The target is the cell division protein ZapA from Bacteroidales.

Target sequence: MAGINNEKLNITLHIYDEDIQVTIPREDEELYRNAAKLITSTISSYAEVYRGRKGEKIIHYMALIDIALRYAREAKRNDMTPVNELLGKLTSEIEKALDDRE

Starting nanobody, numbered sequentially along the chain: QVQLVESGGGPVEAGGSLRLSCAASGRNFENSNFAWFRQAPGKEREFLSVLLTFLGGISIADSVKGRFTMSRDPAKITVYLQMNGLKPEDTAVYYCAAIDPFKADRIRSPSSYDDWGQGTQVTVSS

Predicted structure:
């Protein structure tokens, strides 16, 4: 197998209290199962804290927000723009220091 | 992996108060949920409280509700357990713990937590 895997799997994702059938690329099986685990654990955490105080629909939305915030934070961490700006400033400061030595 | 260090334990007279601190550090500590547990001699670890980091939900165990409260500083690096009206039966080692959201969904169970502090001793005298 030289890079692209075209095989598909039919699997059942167990998500909190539901089962969802999906057809996925074989190479992505672990990714999909880990996503199901994260969703399940996040819903369960909010349910344990808020059951009796908030409806099930709101608890699920809170879990969605939690997961979306985790994704957004990771996407921001991978943004190299702040690093590139810092490198630009440092380069400029070094160039100024070298010019002042003349 | 989250590193956790508890402090603030010690001897206290019955009816007194203590505030425990848990300093968190390491990679991704800001994404972890945090809990307090305690373990009295010869007993299993007992859940006390949990804080859900992103939306701020807190749950307190019924056994200490009204006496113990949990909070987090605005910088999100320290969690606190405020303990009021302490009793001799509160004598235990108190642990701060953090949970990886990918691994477990039972936030009241000690087996769900991957990262633990060393513990701080609280001793309540009569």
């Amino acid at each position: 197998m030289a890079g692209i895997n075209n095989e598909k799997l039919n699997i059942t994702l167990h998500i909190y209290d539901e089962d969802i059938q999906v057809t996925i690329p074989r190479e992505d099986e672990e990714l999909y199962r880990n996503a199901a685990k994260l969703i399940t654990s996040t819903i369960s955490s909010y349910a344990e804290v808020y059951r009796g105080r908030k409806g099930e629909k709101i608890i699920h939305y809170m879990a969605l927000i939690d997961i979306a915030l985790r994704y957004a934070r990771e996407a921001k961490r991978n943004d190299m723009t702040p690093v590139n700006e810092l490198l630009g400033k440092l380069t400029s400061e070094i160039e100024k220091a070298l010019d002042d030595r003349e | 992996q989250v590193q956790l260090v508890e402090s603030g334990g010690g001897p206290v007279e019955a009816g007194g108060s203590l505030r425990l601190s848990c300093a968190a550090s390491g990679r991704n500590f800001e994404n972890s949920n945090f809990a307090w547990f305690r373990q009295a001699p010869g007993k299993e670890r007992e859940f006390l409280s949990v804080l859900l980091t992103f939306l701020g939900g807190i749950s307190i165990a019924d056994s200490v509700k009204g006496r113990f409260t949990m909070s987090r500083d605005p910088a999100k690096i320290t969690v606190y357990l405020q303990m009021n009206g302490l009793k001799p039966e509160d004598t235990a080692v108190y642990y701060c713990a953090a949970i990886d959201p990918f691994k477990a969904d039972r936030i009241r169970s000690p087996s769900s937590y991957d990262d633990w502090g060393q513990g701080t001793q609280v001793t309540v005298s009569s």

All structures and binding outcomes here were predicted by computation, and none was measured in an assay.

The first design carried L52I in the binder's CDR2 and was predicted to bind more weakly than the starting sequence. Isoleucine lay against the target's S45, Y46 and V49, as leucine had, but the binder's N31 lost its hydrogen bond to ZapA's R73. Branching closer to the backbone may have shifted the fit.

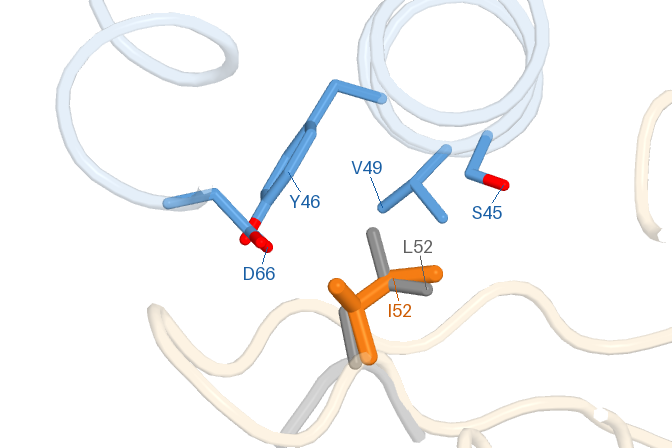
L52I with ZapA's S45, Y46 and V49; in close-ups the old side chain is gray, the new one orange and target residues blue. Only one of the repeated predictions is pictured each time, with dashes for its possible hydrogen bonds; a bond that most other predictions lack is treated as absent in the text.

G57A, also in CDR2, was predicted to bind more tightly and became the parent sequence. Glycine had only grazed the target's V49 and Y50, whereas alanine rested against Y46 and Y50. Its methyl group probably filled a small space beside these aromatic rings.

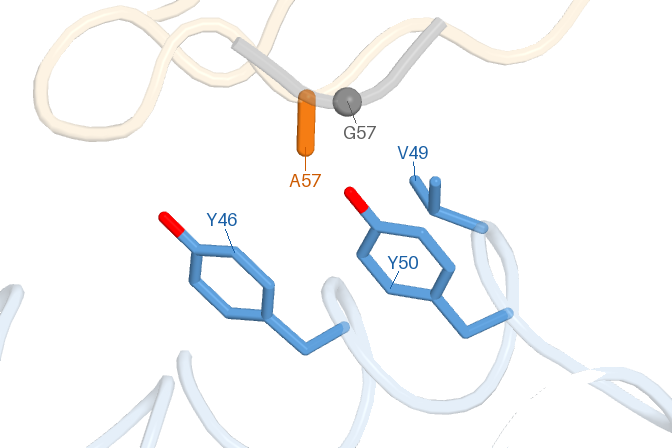
G57A with the target's Y46, V49 and Y50.

With L52G+I58L+F102Y, predicted binding was far weaker. The design had no reliable placement on ZapA, so its contacts could not be read. Removing the side chain that covered the target's S45, Y46 and V49 was a plausible cause, though not one tested alone.

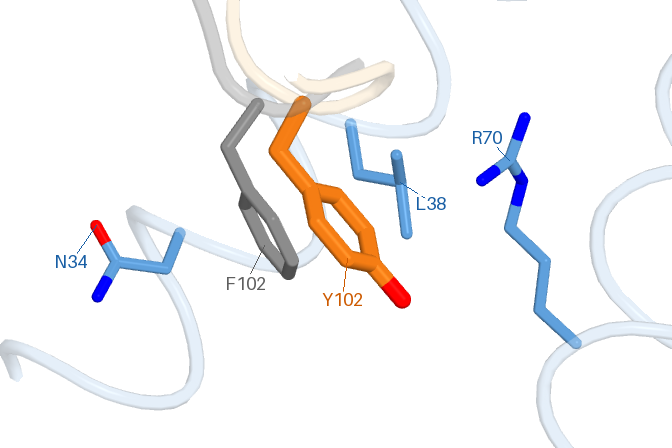
F102Y overlaid on the earlier design's pose, with ZapA's N34, L38 and R70.

F54I+F102Y+R108N was predicted to bind more tightly and replaced the parent sequence. I54 stayed against the target's D66, L69 and R70 but no longer reached R73. In CDR3, Y102 kept phenylalanine's contacts with ZapA's N34 and L38 and added a backbone hydrogen bond to S41. N108 hydrogen-bonded to the target's E48, where arginine had formed a salt bridge, and the binder's E30 lost its salt bridge to ZapA's R77. No single mutation could be credited, but the gain did not require those ion pairs.

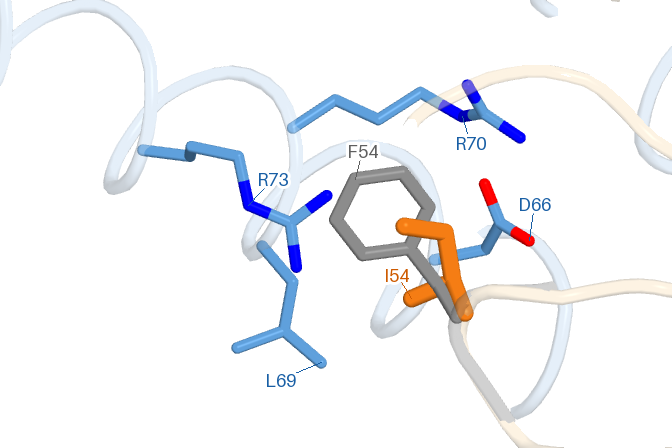
F54I with the target's D66, L69, R70 and R73.

L52T+L55F+A57T+Y102R was predicted to bind much more weakly, and its position on the target was uncertain. The binder's L55 had sat against ZapA's Y46, M62 and I65, near the surfaces covered by binder residues 52 and 57. Reshaping them together probably disturbed this hydrophobic fit, while arginine at 102 brought charge toward the target's L38.

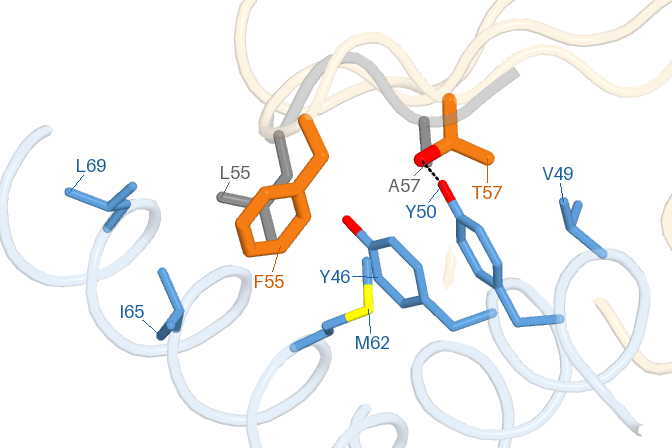
L55F and A57T with ZapA's Y46, V49, Y50, M62 and I65.

T53W+D105Y+N108F left predicted binding about the same and was not kept. Binder residue 53 made no lasting contact in either form. Y105 lay across the target's T40, S41 and S44, a surface aspartate had hardly reached, while F108 stayed against E48 without asparagine's hydrogen bond. Gains and losses may have cancelled.

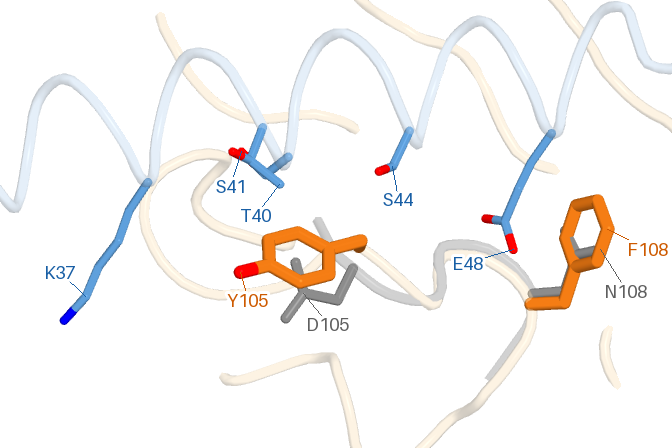
D105Y and N108F with the target's T40, S41, S44 and E48.

Weaker binding was predicted for I54Y+A104S+I107N. Y54 added a hydrogen bond to ZapA's R73, N107 added others to S45 and E48, and S104 remained marginal. Even the salt bridge from the binder's E30 to the target's R77 returned. The contacts did not explain the decline, although new polar bonds often fail to repay the cost of shedding water.

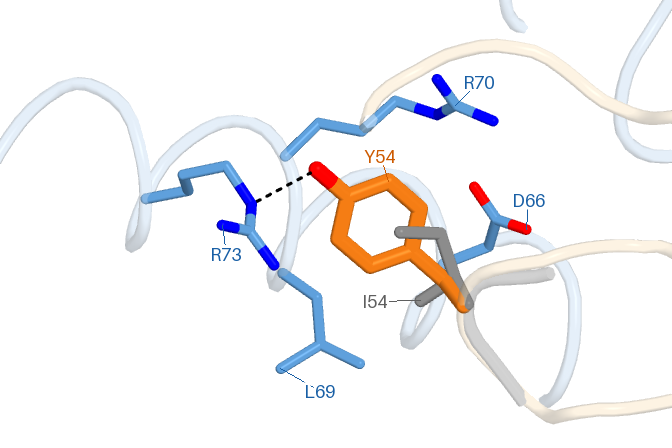
I54Y with ZapA's D66, L69, R70 and R73.

A57F+Y102D+A104E was predicted to bind far more weakly, with no dependable model of the complex. Phenylalanine may have overfilled alanine's space beside the target's Y46 and Y50. The new carboxylates could also have been poorly accommodated, particularly where Y102 had covered ZapA's hydrophobic L38.

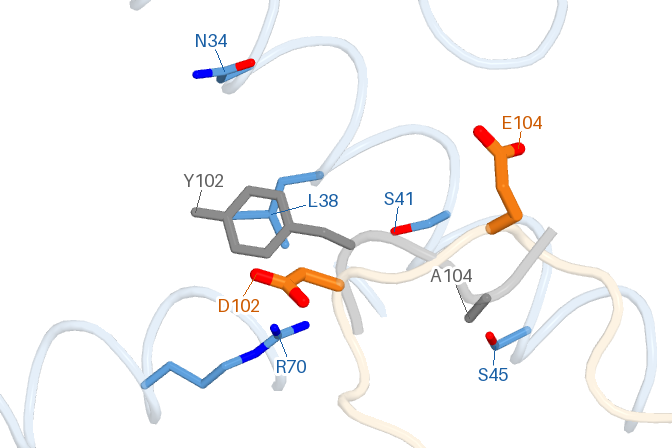
Y102D and A104E with the target's N34, L38, S41 and S45.

For L55W+A57Y+S59T+P101A, predicted binding fell sharply and no convincing binding arrangement emerged. Large rings replaced the compact side chains next to the target's Y46, so crowding was a reasonable suspicion. The binder's S59 and P101, which had touched ZapA's V49 and R70 respectively, changed too, leaving the cause open.

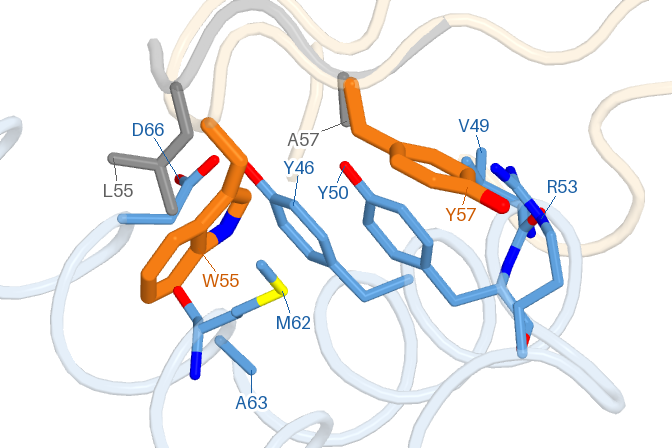
L55W and A57Y overlaid on the earlier design's pose, with ZapA's Y46, Y50 and M62.

L55I+P101L+K103I+N108G was predicted to bind much more weakly and could not be placed with confidence. Isoleucine may have fitted the target's Y46, M62 and I65 less well than leucine. Glycine also removed the side chain that had bonded to ZapA's E48, and the effects at binder positions 101 and 103 could not be separated from these.

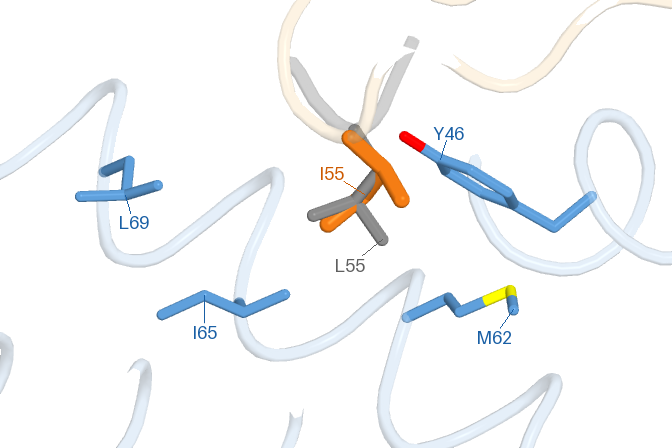
L55I with the target's Y46, M62, I65 and L69.

I58T made no appreciable difference to predicted binding, and the parent sequence stood. Both side chains only brushed ZapA's V49 and R53, suggesting that this CDR2 position contributed little.

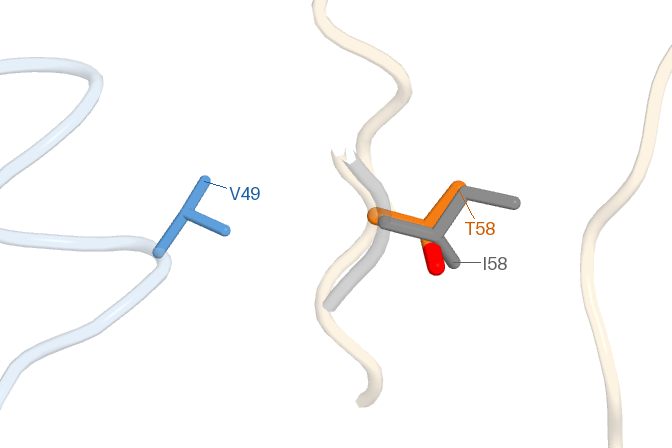
I58T with the target's V49.

I54E+I107V+N108R was predicted to bind more weakly. E54 formed a salt bridge with the target's R73, but gave up contact with L69 and put a negative charge beside D66. V107 still touched ZapA's S45 and E48, adding a backbone hydrogen bond to the latter, while R108 lay against E48 with neither a hydrogen bond nor a salt bridge. As with tyrosine, a polar link from position 54 to R73 came with no overall gain.

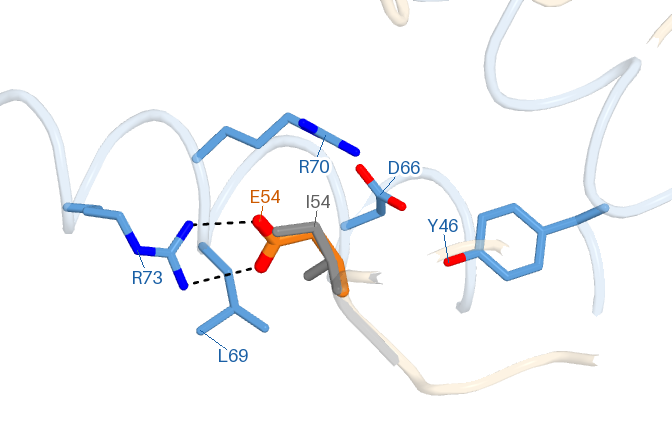
I54E with ZapA's D66, L69, R70 and R73.

Tighter binding was predicted for I58T+P101V+D105Y+N108F, which became the parent sequence. Proline had touched the target's R70; valine also reached L38 and made a backbone hydrogen bond to S41. Y105 covered ZapA's T40 and S41, F108 rested on E48, and T58 stayed peripheral. The binder's R106 gained a backbone hydrogen bond to the target's E48, and its E30 took over from N31 in making one to R70. The other mutations had appeared in designs with unchanged predictions, which pointed to P101V, though it may have needed their company.

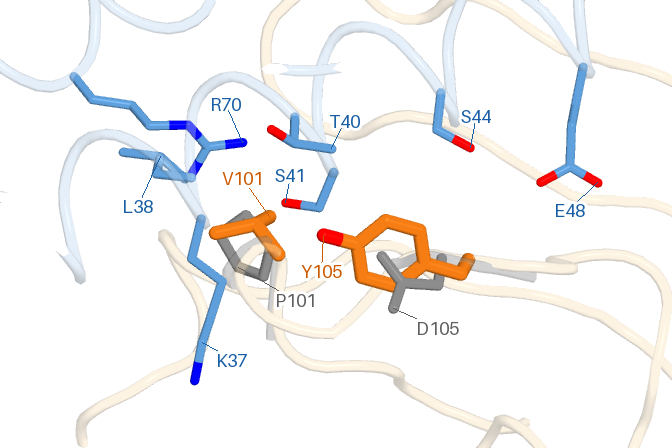
P101V and D105Y with the target's L38, T40, S41 and R70.

L52R alone was predicted to bind far more weakly, leaving no trustworthy placement. A long, charged side chain was probably a poor match for the largely nonpolar surface that leucine had covered at ZapA's S45, Y46 and V49.

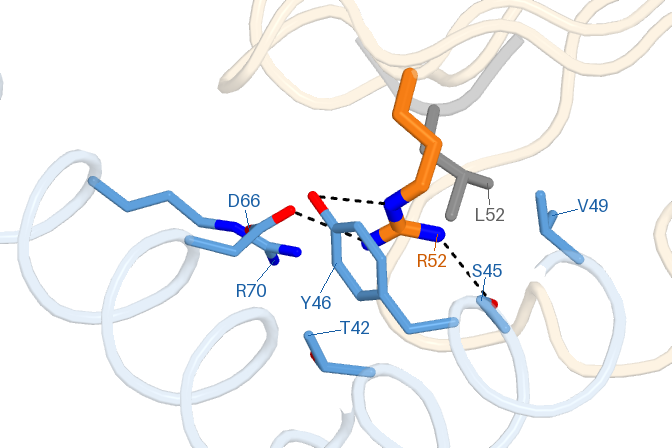
L52R with the target's S45, Y46 and V49.

Much weaker binding was predicted for L52N+T58V+S59T+Y105H, whose contacts were unresolved. Asparagine is close to leucine in size but polar, so it may have suited the target's Y46 and V49 badly. The mutations at 58 and 59, near ZapA's V49, and the loss of the tyrosine over T40 and S41 could also have contributed.

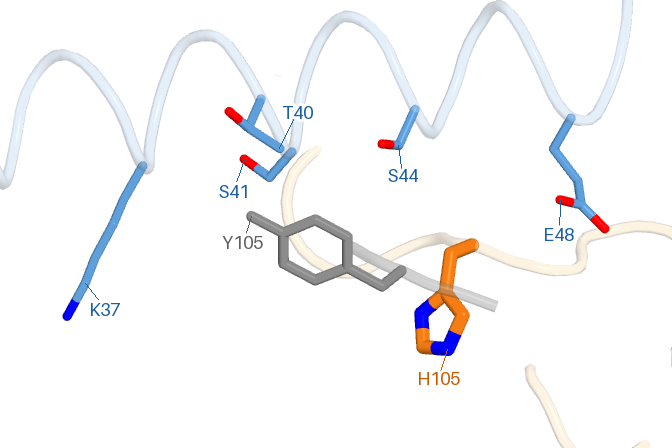
Y105H with ZapA's K37, T40, S41 and S44.

L55F was predicted to bind more weakly. Phenylalanine kept leucine's contacts with the target's Y46, M62 and I65, but the binder's Y102 lost its contact with ZapA's K37. The larger ring may have nudged the whole nanobody out of position.

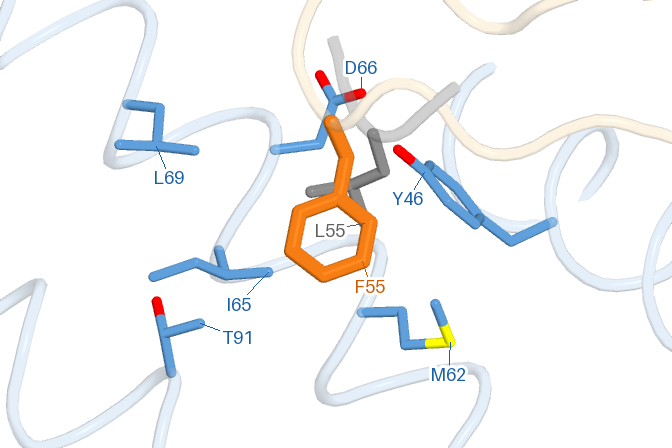
L55F with the target's Y46, M62 and I65.

L55I+Y102L+A104M was predicted to bind far more weakly, without a credible bound structure. Besides reshaping residue 55, it removed the ring lying on the target's N34, K37 and L38 and enlarged an alanine whose backbone had bonded to S45. Any of these might have spoiled the fit, although every mutation was hydrophobic.

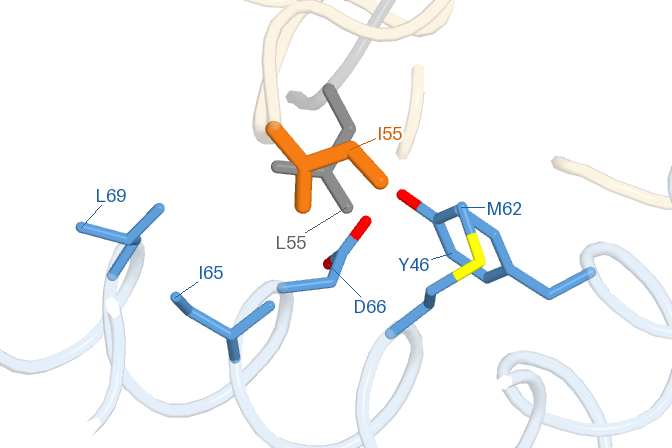
L55I with ZapA's Y46, M62, I65 and D66.

The best design carried F54I+G57A+I58T+P101V+F102Y+D105Y+R108F. It was predicted to bind far more tightly than the starting nanobody, with moderate confidence in the modelled interface.

Final sequence: QVQLVESGGGPVEAGGSLRLSCAASGRNFENSNFAWFRQAPGKEREFLSVLLTILGATSIADSVKGRFTMSRDPAKITVYLQMNGLKPEDTAVYYCAAIDVYKAYRIFSPSSYDDWGQGTQVTVSS

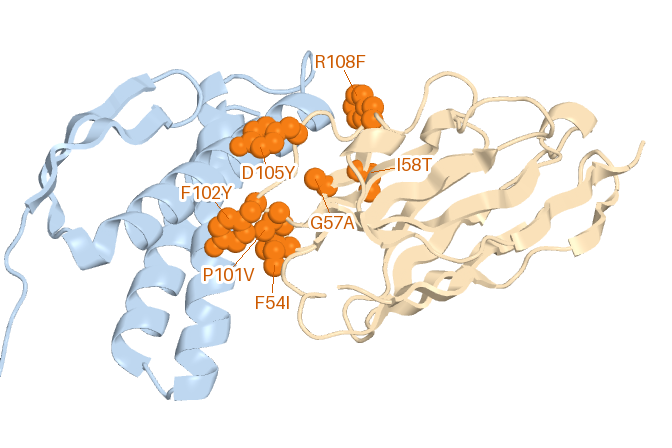
The final complex, with ZapA pale blue, the binder pale orange and side chains that differ from the start as orange spheres.

The predictions favored a closely fitted, hydrophobic CDR2 against ZapA's helices. Leucine was preferred at binder position 52, over the target's S45, Y46 and V49, and at 55, against Y46, M62 and I65; every design replacing either fared worse. Alanine suited position 57 beside ZapA's Y50, and the leading designs had isoleucine at 54 against D66, L69 and R70. Position 58 accepted isoleucine or threonine.

In CDR3, the predictions favored a combination: V101 and Y102 around the target's L38, Y105 over T40 and S41, and I107 and F108 at E48, supported by backbone hydrogen bonds to S41, S45 and E48. They argued against polar or charged residues at 52 and rings at 55 and, less directly, against bulk at 57 and 104, losing the ring at 102, or trading nonpolar contact for extra polar bonds.